Target, a GTP-binding protein from the Terrabacteria group (possibly a single domain of it): SMQYTFTTAIDRQLFYQFIMRLPDSVLRLKGFVTFRDLPEVTYEFQYAMGLPEYGIIDKEVPLTIVIIGESLDTNRLRNQLDMIQFT

Starting design, a 93-residue minibinder: MEFFEKHAENIEKLRRWLRGNPDEAEEILKQIKKLMRKGRLRAALKYLEKQSELFKILIKAARKAGFTEKQILFVIMMLISEFVAEEKHKKRQ

Computed backbone of the complex, before any changes:
């Protein structure tokens, strides 16, 4: 497994692209994100067995996602997340 | 990446359509989840295409960009799920 923490709100479309292109080695993804177009809302995002779900929380939490899978290419995933983080 | 930039207008039109049709958005999400749990990806895509011309346009563009049916459904589910969550949150305010 691996985890990644965003330091700020991210681009919604870039996050979609990351999720849309997740390799089959990713089995579960869970965490919290904030998007630049609606920064006052923090989403709880869950992905398991090919099904995404969003929820909204009203509390401040670390913007951390955890990625769980088999034979993860963590360097590639981290690089992709870094591109989202610093764009 | 280039796909979302080129088709940002259609995605935004879909978001506006969802805002005008919140009860339908919830029903669409329920139906897609049901079909996907049964492994019926093609049926889920055909269901979406019947709901709005914008789904047809988005699905066609994603196929041309090389996305699989699973990937296409995943992104569409994300868009609708975000909208439904946002609508429910607004009502609790």
């Amino acid at each position: 497994s691996m985890q990644y923490t965003f330091t700020t709100a991210i681009d919604r479309q870039l996050f979609y692209q990351f999720i849309m292109r997740l390799p089959d080695s990713v089995l579960r993804l869970k965490g919290f994100v904030t998007f630049r177009d609606l920064p006052e809302v923090t989403y709880e995002f869950q992905y398991a067995m090919g099904l995404p779900e969003y929820g909204i929380i009203d509390k401040e939490v670390p913007l951390t996602i955890v990625i769980i899978g088999e034979s993860l290419d963590t360097n590639r995933l981290r690089n992709q997340l870094d591109m989202i983080q610093f764009t | 990446m280039e796909f979302f930039e080129k088709h940002a207008e259609n995605i935004e039109k879909l978001r506006r359509w969802l805002r005008g049709n919140p009860d339908e958005a919830e029903e669409i999400l329920k139906q897609i989840k049901k079909l996907m749990r049964k492994g019926r990806l093609r049926a889920a895509l055909k269901y979406l295409e019947k709901q709005s011309e914008l789904f047809k346009i988005l699905i066609k563009a994603a196929r041309k960009a090389g996305f699989t049916e699973k990937q296409i459904l995943f992104v569409i589910m994300m868009l609708i799920s975000e909208f439904v969550a946002e609508e429910k949150h607004k009502k609790r305010q």

The site on the target spans a helix, which presents Arg12, Gln13, Tyr16, Gln17, Ile19 and Met20, and a neighbouring sheet, which presents Tyr43, Phe45, Tyr47 and the stretch from Leu51 to Ile56. The binder lays its fifth helix across both. Its N-terminus and first helix meet the target helix, and its second helix reaches target Leu51 and Glu53. All structures and effects described here come from computational prediction, and none is measured.

Round 1 changes Ala8 to Lys, in the binder's first helix, where the alanine has no lasting contact with the target. The predicted outcome is a complex of essentially unchanged stability. The lysine finds no partner either, which probably explains why its length and charge count for little. Ala8 stays.

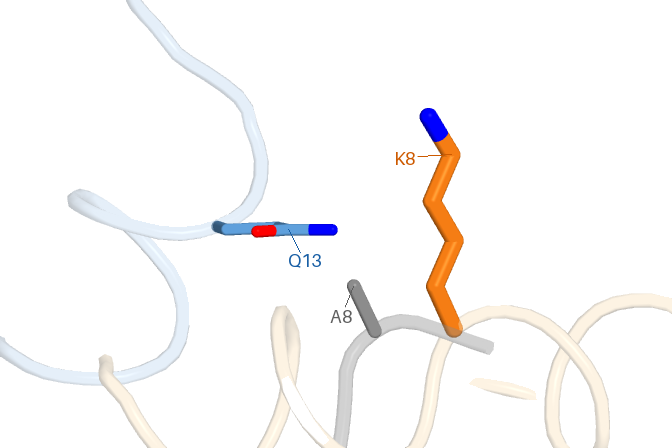
Ala8 to Lys near target Gln13, with the old side chain in gray, the new one in orange and target residues in blue. Each close-up shows one of several predicted models, with close polar atoms joined by dashes; the text goes by what most predictions agree on, which may be fewer bonds.

Round 2 changes Lys33 to Gln in the second helix. The lysine forms a salt bridge with target Glu53. Following this change, the target is expected to be bound about as well as by the best design so far. The neutral glutamine holds no steady contact, so the bridge seems to contribute little, as is common for ion pairs exposed to water. Lys33 is retained.

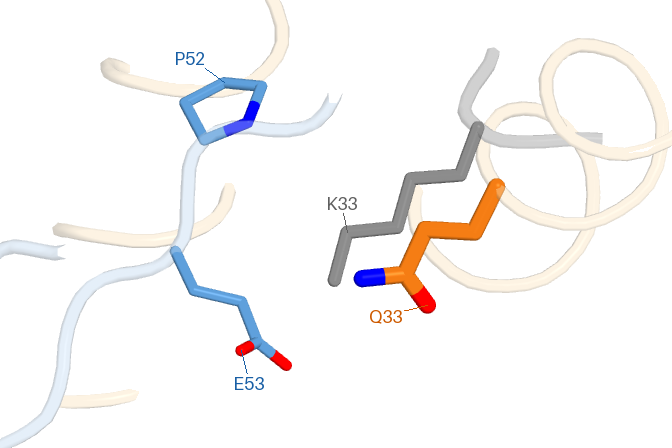
Lys33 to Gln, with target Pro52 and Glu53.

Round 3 changes Phe4 to Gln. The phenylalanine, in the first helix, rests against target Gln13, Tyr16, Gln17 and Met20. The computed consequence for complex formation is negligible. Glutamine still reaches Gln13 and Tyr16 but not the others, and binder Met1 loses its backbone hydrogen bond to target Gln17. An aromatic ring appears dispensable here, though the change is not adopted.

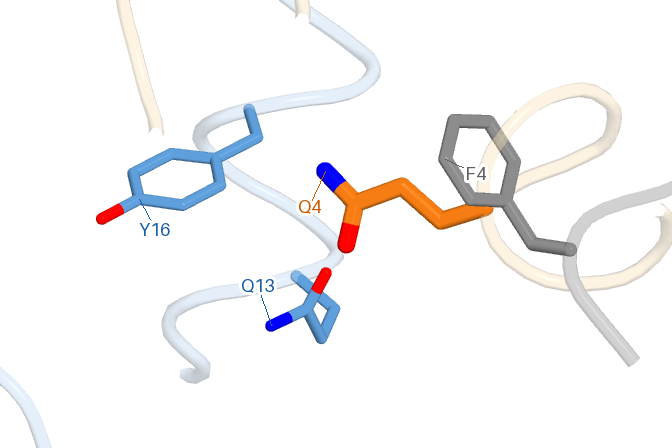
Phe4 to Gln beside target Gln13 and Tyr16, with the old binder overlaid on the new pose.

Round 4 changes Gln71 to Phe in the fifth helix. The glutamine lies against target Met20 and hydrogen bonds to its backbone. Predicted binding holds steady. The ring keeps the contact with Met20 but cannot form the hydrogen bond, and the bond from binder Met1 to target Gln17 also lapses. Nonpolar contact may roughly offset what is lost. Gln71 remains.

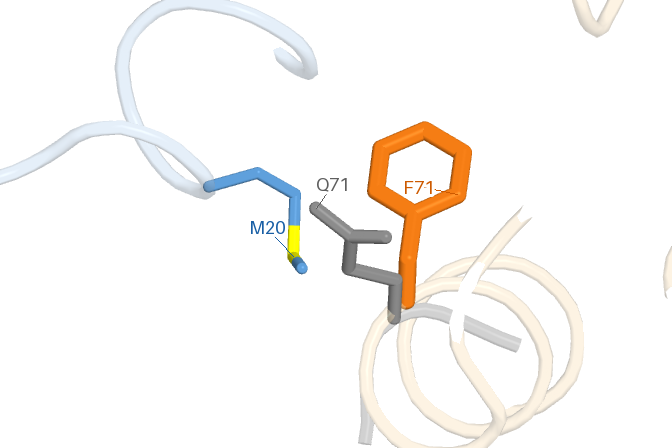
Gln71 to Phe at target Met20, with the old binder overlaid on the new pose.

Round 5 changes Phe67 to Leu, in the loop before the fifth helix, where the ring touches target Met20 and Arg21. Owing to this change, the modelled complex strengthens. Leucine touches only Met20, so added contact is not the explanation; a smaller aliphatic group may simply fit more comfortably against the methionine. This becomes the best design so far.

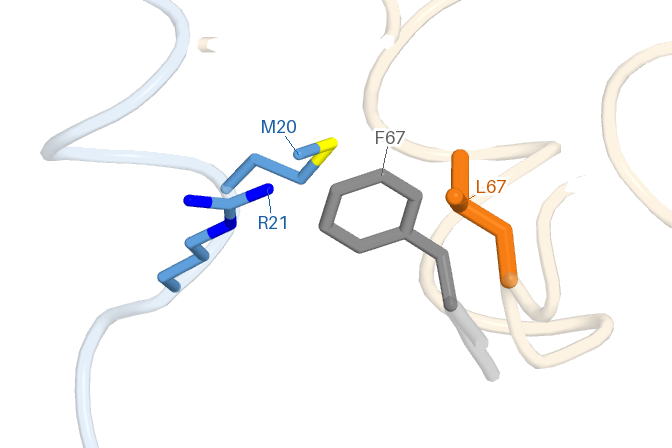
Phe67 to Leu, with target Met20 and Arg21.

Round 6 changes both Met77 to Leu and Glu82 to Ser in the fifth helix. Met77 covers target Leu51 and Pro52. Glu82 lies among target Arg12, Tyr16 and Tyr54, with a salt bridge to Arg12 and a hydrogen bond to Tyr16. Judged against the best design so far, the pair confers diminished predicted binding. Leu77 reaches only Pro52, and Ser82 only Tyr54. Either the branched leucine or the serine could be at fault, and this round cannot separate them. Both are dropped.

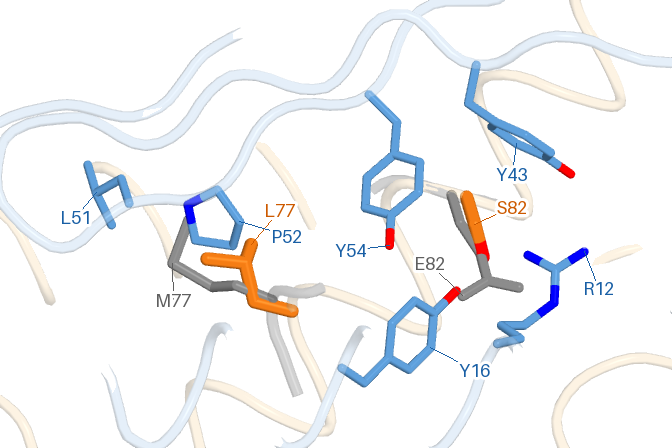
Met77 to Leu and Glu82 to Ser, with target Arg12, Tyr16, Tyr43, Leu51, Pro52 and Tyr54.

Round 7 revisits Ala8 to Lys, now alongside Leu67, with the alanine still out of contact. The outcome leaves the predicted stability of the complex about where it was. Lysine again fails to engage the target and is not kept.

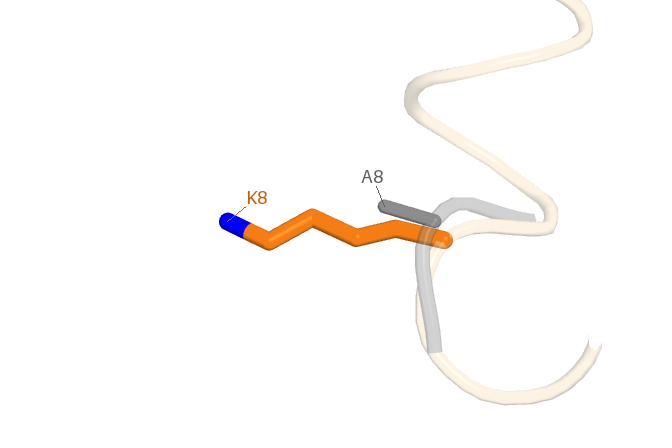
Ala8 to Lys, with no target residue near enough to draw.

Round 8 changes Glu2 to Asp and Met78 to Gln. Glu2, in the N-terminal loop, only grazes target Gln17, while Met78 sits mid-interface against target Tyr16, Ile19 and Pro52. Following these changes, the target is predicted to be bound far better than by the best design so far. Asp2 now leans on Gln17 and hydrogen bonds to it, and Gln78 lies against Tyr16 and Tyr54, hydrogen bonding to the latter.

Contacts shift elsewhere too: binder Lys33 gains target Leu51, and binder Met36 and Lys70 gain target Gly50, while binder Arg37 leaves Leu51 and Glu86 draws back from target Tyr43. Glutamine is about as long as methionine but has a polar tip, which plausibly suits a pocket lined with tyrosines. Neither change can be credited alone, and both are carried forward.

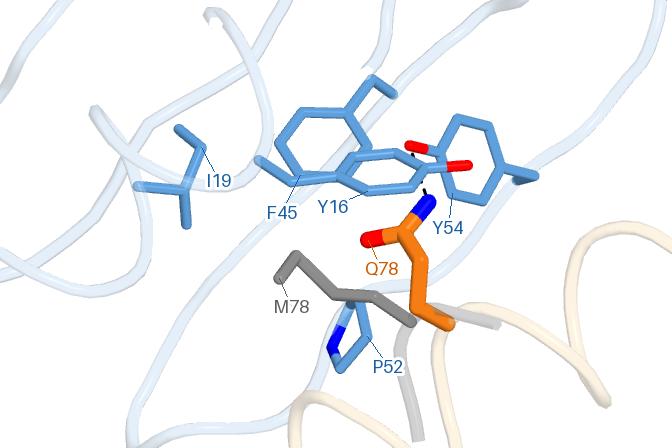
Met78 to Gln, with target Tyr16, Ile19, Phe45, Pro52 and Tyr54.

Round 9 changes Glu82 to Gly. At this stage the glutamate forms a salt bridge with target Arg12, hydrogen bonds to Tyr16 and touches Tyr54. The predicted consequence for complex formation is a gain. Glycine only brushes target Tyr43 and Tyr54. Elsewhere, binder Lys70 pairs with target Asp24, Phe4 regains target Gln17 and Arg37 regains target Leu51, while the Asp2 hydrogen bond and the contacts of Met36 and Lys70 with target Gly50 disappear.

Removing the side chain may let the helix settle differently, enough to outweigh glycine's usual cost to helix stability. Smallness is not a demonstrated rule, since serine here was part of the weaker design in round 6, albeit with Leu77 and before Gln78. Gly82 is kept.

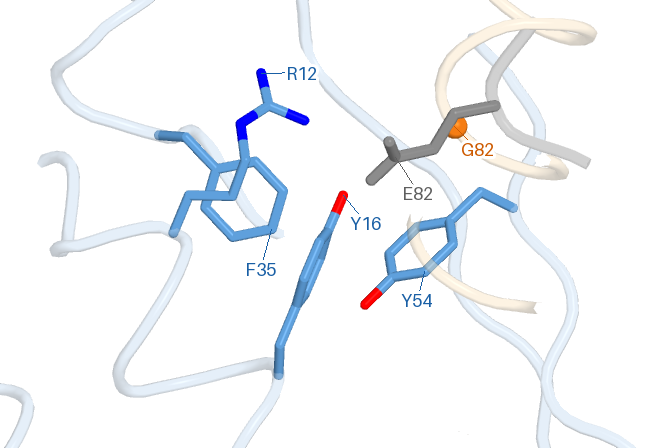
Glu82 to Gly, with target Arg12, Tyr16, Phe35 and Tyr54.

Round 10 changes Glu86 to Leu, one helical turn further on. This glutamate now makes the salt bridge with target Arg12, hydrogen bonds to Tyr43 and touches Ile56. Binding, as modelled, is about the same. Leucine nestles against target Leu38 and Ile56, apparently exchanging polar interactions for hydrophobic ones of similar value. Glu86 stays.

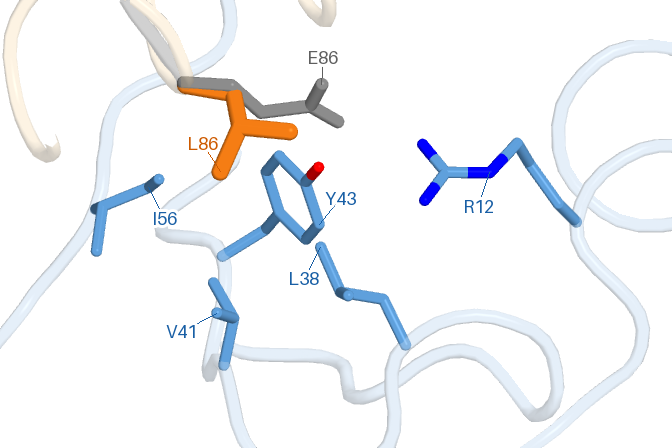
Glu86 to Leu, with target Arg12, Leu38, Val41, Tyr43 and Ile56.

Round 11 changes Ser81 to Leu. The serine, in the fifth helix, hydrogen bonds to the backbone of target Tyr54. Owing to this change, the predicted complex weakens sharply. Leucine touches Pro52 and Tyr54 but has no hydroxyl to offer the strand. Binder Asp2 recovers its hydrogen bond to target Gln17, yet Phe4 loses Gln17, Lys70 loses target Asp24 and Phe74 loses target Gly50. The bulkier side chain probably displaces the helix while leaving a backbone polar group unsatisfied. Ser81 is retained.

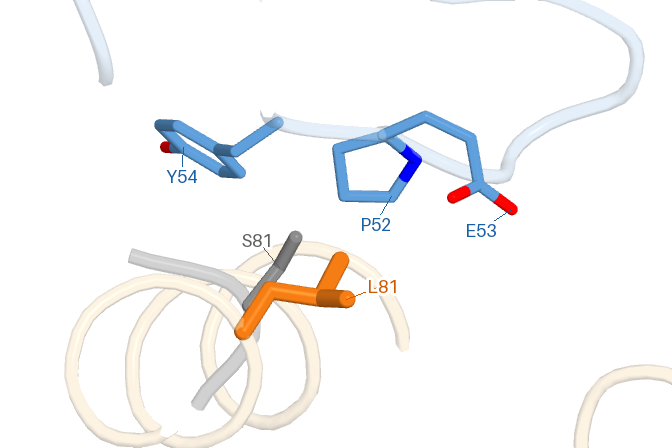
Ser81 to Leu, with target Pro52, Glu53 and Tyr54.

Round 12 changes Asp2 to Asn and His89 to Tyr. Asp2 touches target Gln17, and His89, near the end of the fifth helix, touches target Ile56 and hydrogen bonds to Asp58. Relative to the best design so far, the pair confers improved predicted binding. Asn2 stays against Gln17, and the backbone of binder Phe3 now hydrogen bonds to that residue. Tyr89 gives up Asp58 but covers target Val41 as well as Ile56, while binder Met77 slips off target Leu51. A larger ring on this hydrophobic patch could help, as could a better seated N-terminus. Both changes are adopted, with their separate shares unknown.

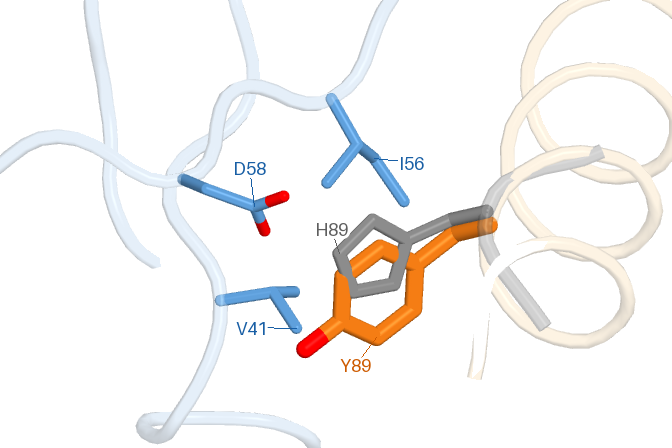
His89 to Tyr, with target Val41, Ile56 and Asp58.

Round 13 changes Met77 to Phe, where the methionine rests on target Pro52. The outcome is a large predicted destabilization of the complex. The ring meets target Leu51 and Glu53 instead of Pro52. Binder Phe3 loses its bond to target Gln17, Lys33 its close contact with target Glu53, and Lys70 its salt bridge with target Asp24. Together with round 6, this suggests that a flexible, unbranched chain fits here better than a rigid or branched one. Met77 remains.

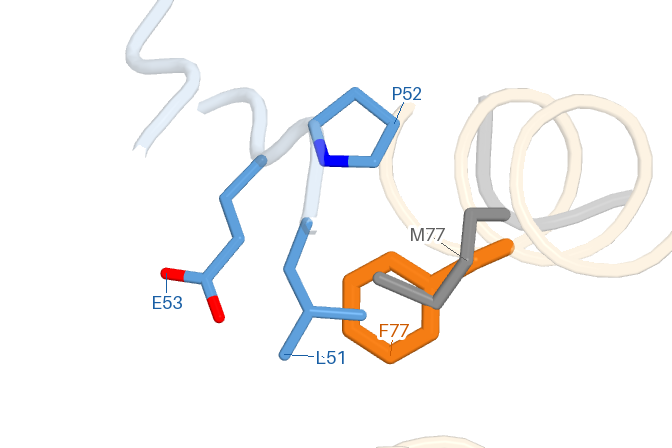
Met77 to Phe, with target Leu51, Pro52 and Glu53.

Round 14 changes Arg37 to Lys and Tyr89 to Phe. Arg37, in the second helix, touches target Leu51, and Tyr89 covers target Val41 and Ile56. With these changes, the target is expected to be bound about as well as before. Lys37 keeps Leu51, and Phe89 lies against Ile56 and Asp58. Both changes are conservative, and unless their effects cancel, neither the guanidinium nor the hydroxyl matters much. Neither is carried forward.

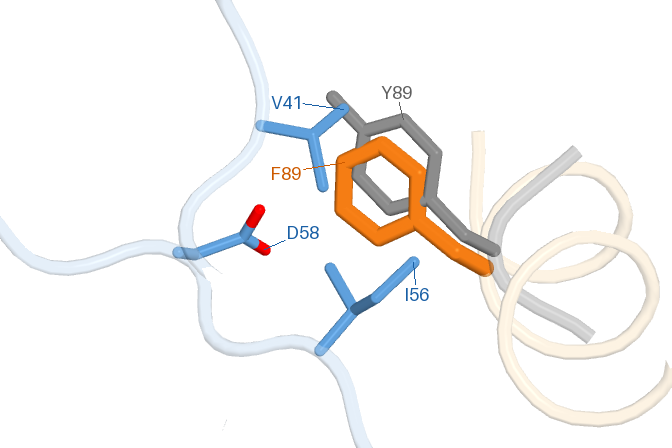
Tyr89 to Phe, with target Val41, Ile56 and Asp58.

Round 15 changes Lys6 to Glu and Met36 to Ser. Lys6, in the first helix, has no stable target contact, whereas Met36 touches target Leu51. The computed effect on complex formation is no real difference. Glu6 remains unengaged, and Ser36 still reaches Leu51. Binder Lys33 leaves Leu51, but Phe74 picks up both it and target Ile19, and Asn2 bonds to the backbone of target Gln13. These adjustments may compensate for the shorter side chain. The pair is set aside.

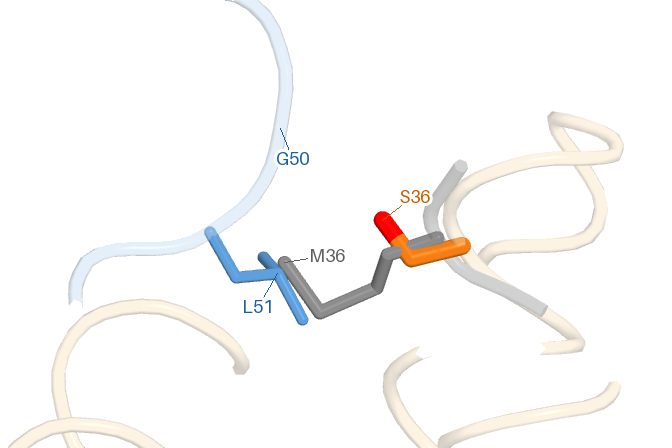
Met36 to Ser, with target Gly50 and Leu51.

Round 16 applies Ala8 to Lys to the current design, in which the alanine still has no target partner. Predicted binding is once more steady. Lysine makes no lasting contact, consistent with a position outside the interface, and Ala8 stays.

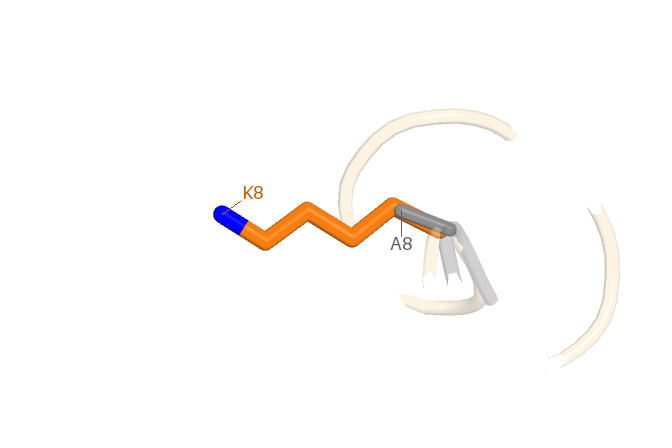
Ala8 to Lys, with no target residue within drawing range.

Round 17 changes His7 to Asn, in the first helix, and Thr68 to Ser, in the loop before the fifth. Neither original residue has a persistent target contact. Owing to the pair, the modelled complex weakens greatly. The replacements do not contact the target either, but binder Asn2 and Phe3 both lose target Gln17, while Met77 regains target Leu51. Direct contacts at the changed positions do not explain the loss; a disturbance of the binder's own structure is possible. Both changes are discarded.

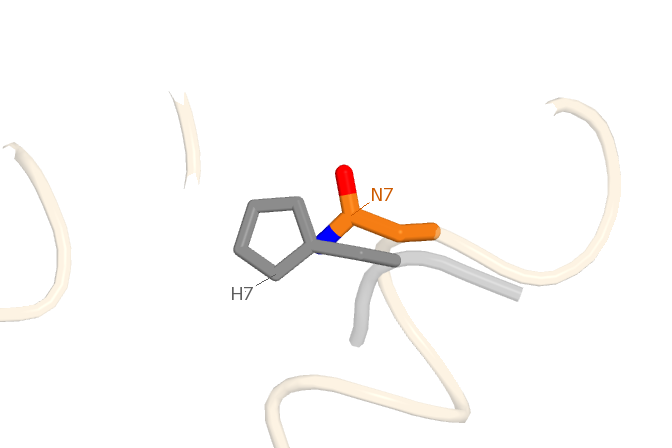
His7 to Asn, with no target residue close enough to show.

The best design overall is the one from round 12. It differs from the start by Glu2 to Asn, Phe67 to Leu, Met78 to Gln, Glu82 to Gly and His89 to Tyr, and it is predicted to bind far better, with a confidently modelled interface.

Final design: MNFFEKHAENIEKLRRWLRGNPDEAEEILKQIKKLMRKGRLRAALKYLEKQSELFKILIKAARKAGLTEKQILFVIMQLISGFVAEEKYKKRQ

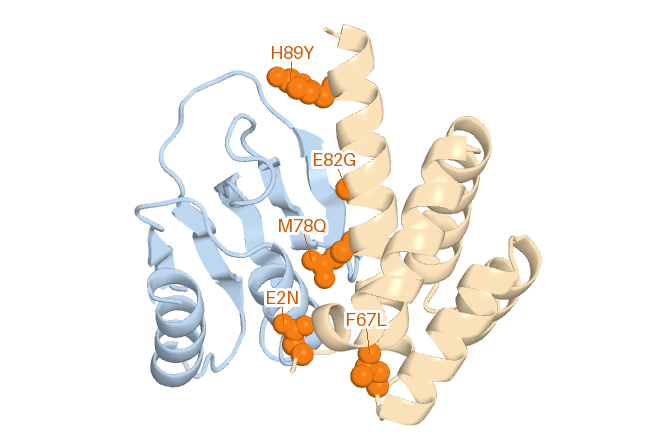
The whole final complex, with the target in pale blue, the binder in pale orange and side chains that differ from the start as orange spheres.

The predictions favor a binder whose fifth helix fits closely between the target's helix and its Pro52 to Ile56 strand. At the centre, they favor flexible Met77 on target Pro52, small polar Ser81 bonded to the backbone of target Tyr54, and glycine over glutamate at 82. Gln78 hydrogen bonds to target Tyr54 and the backbone of target Tyr16, although its benefit is seen only jointly with a change at position 2. Binder Phe74, Leu79 and Ala85 supply surrounding nonpolar contact but are untested.

Toward the edges, the models prefer leucine to phenylalanine at binder position 67, beside target Met20. The best design also has an aromatic ring at 89 over target Ile56 and an N-terminus seated on target Gln17. Binder positions 4, 8, 33, 71 and 86 tolerate the replacements tried, and the salt bridges from 33 and 86 appear optional. The predictions argue against added bulk at 77 or 81, and against assuming that residues without target contacts, such as His7 and Thr68 together, are free to change.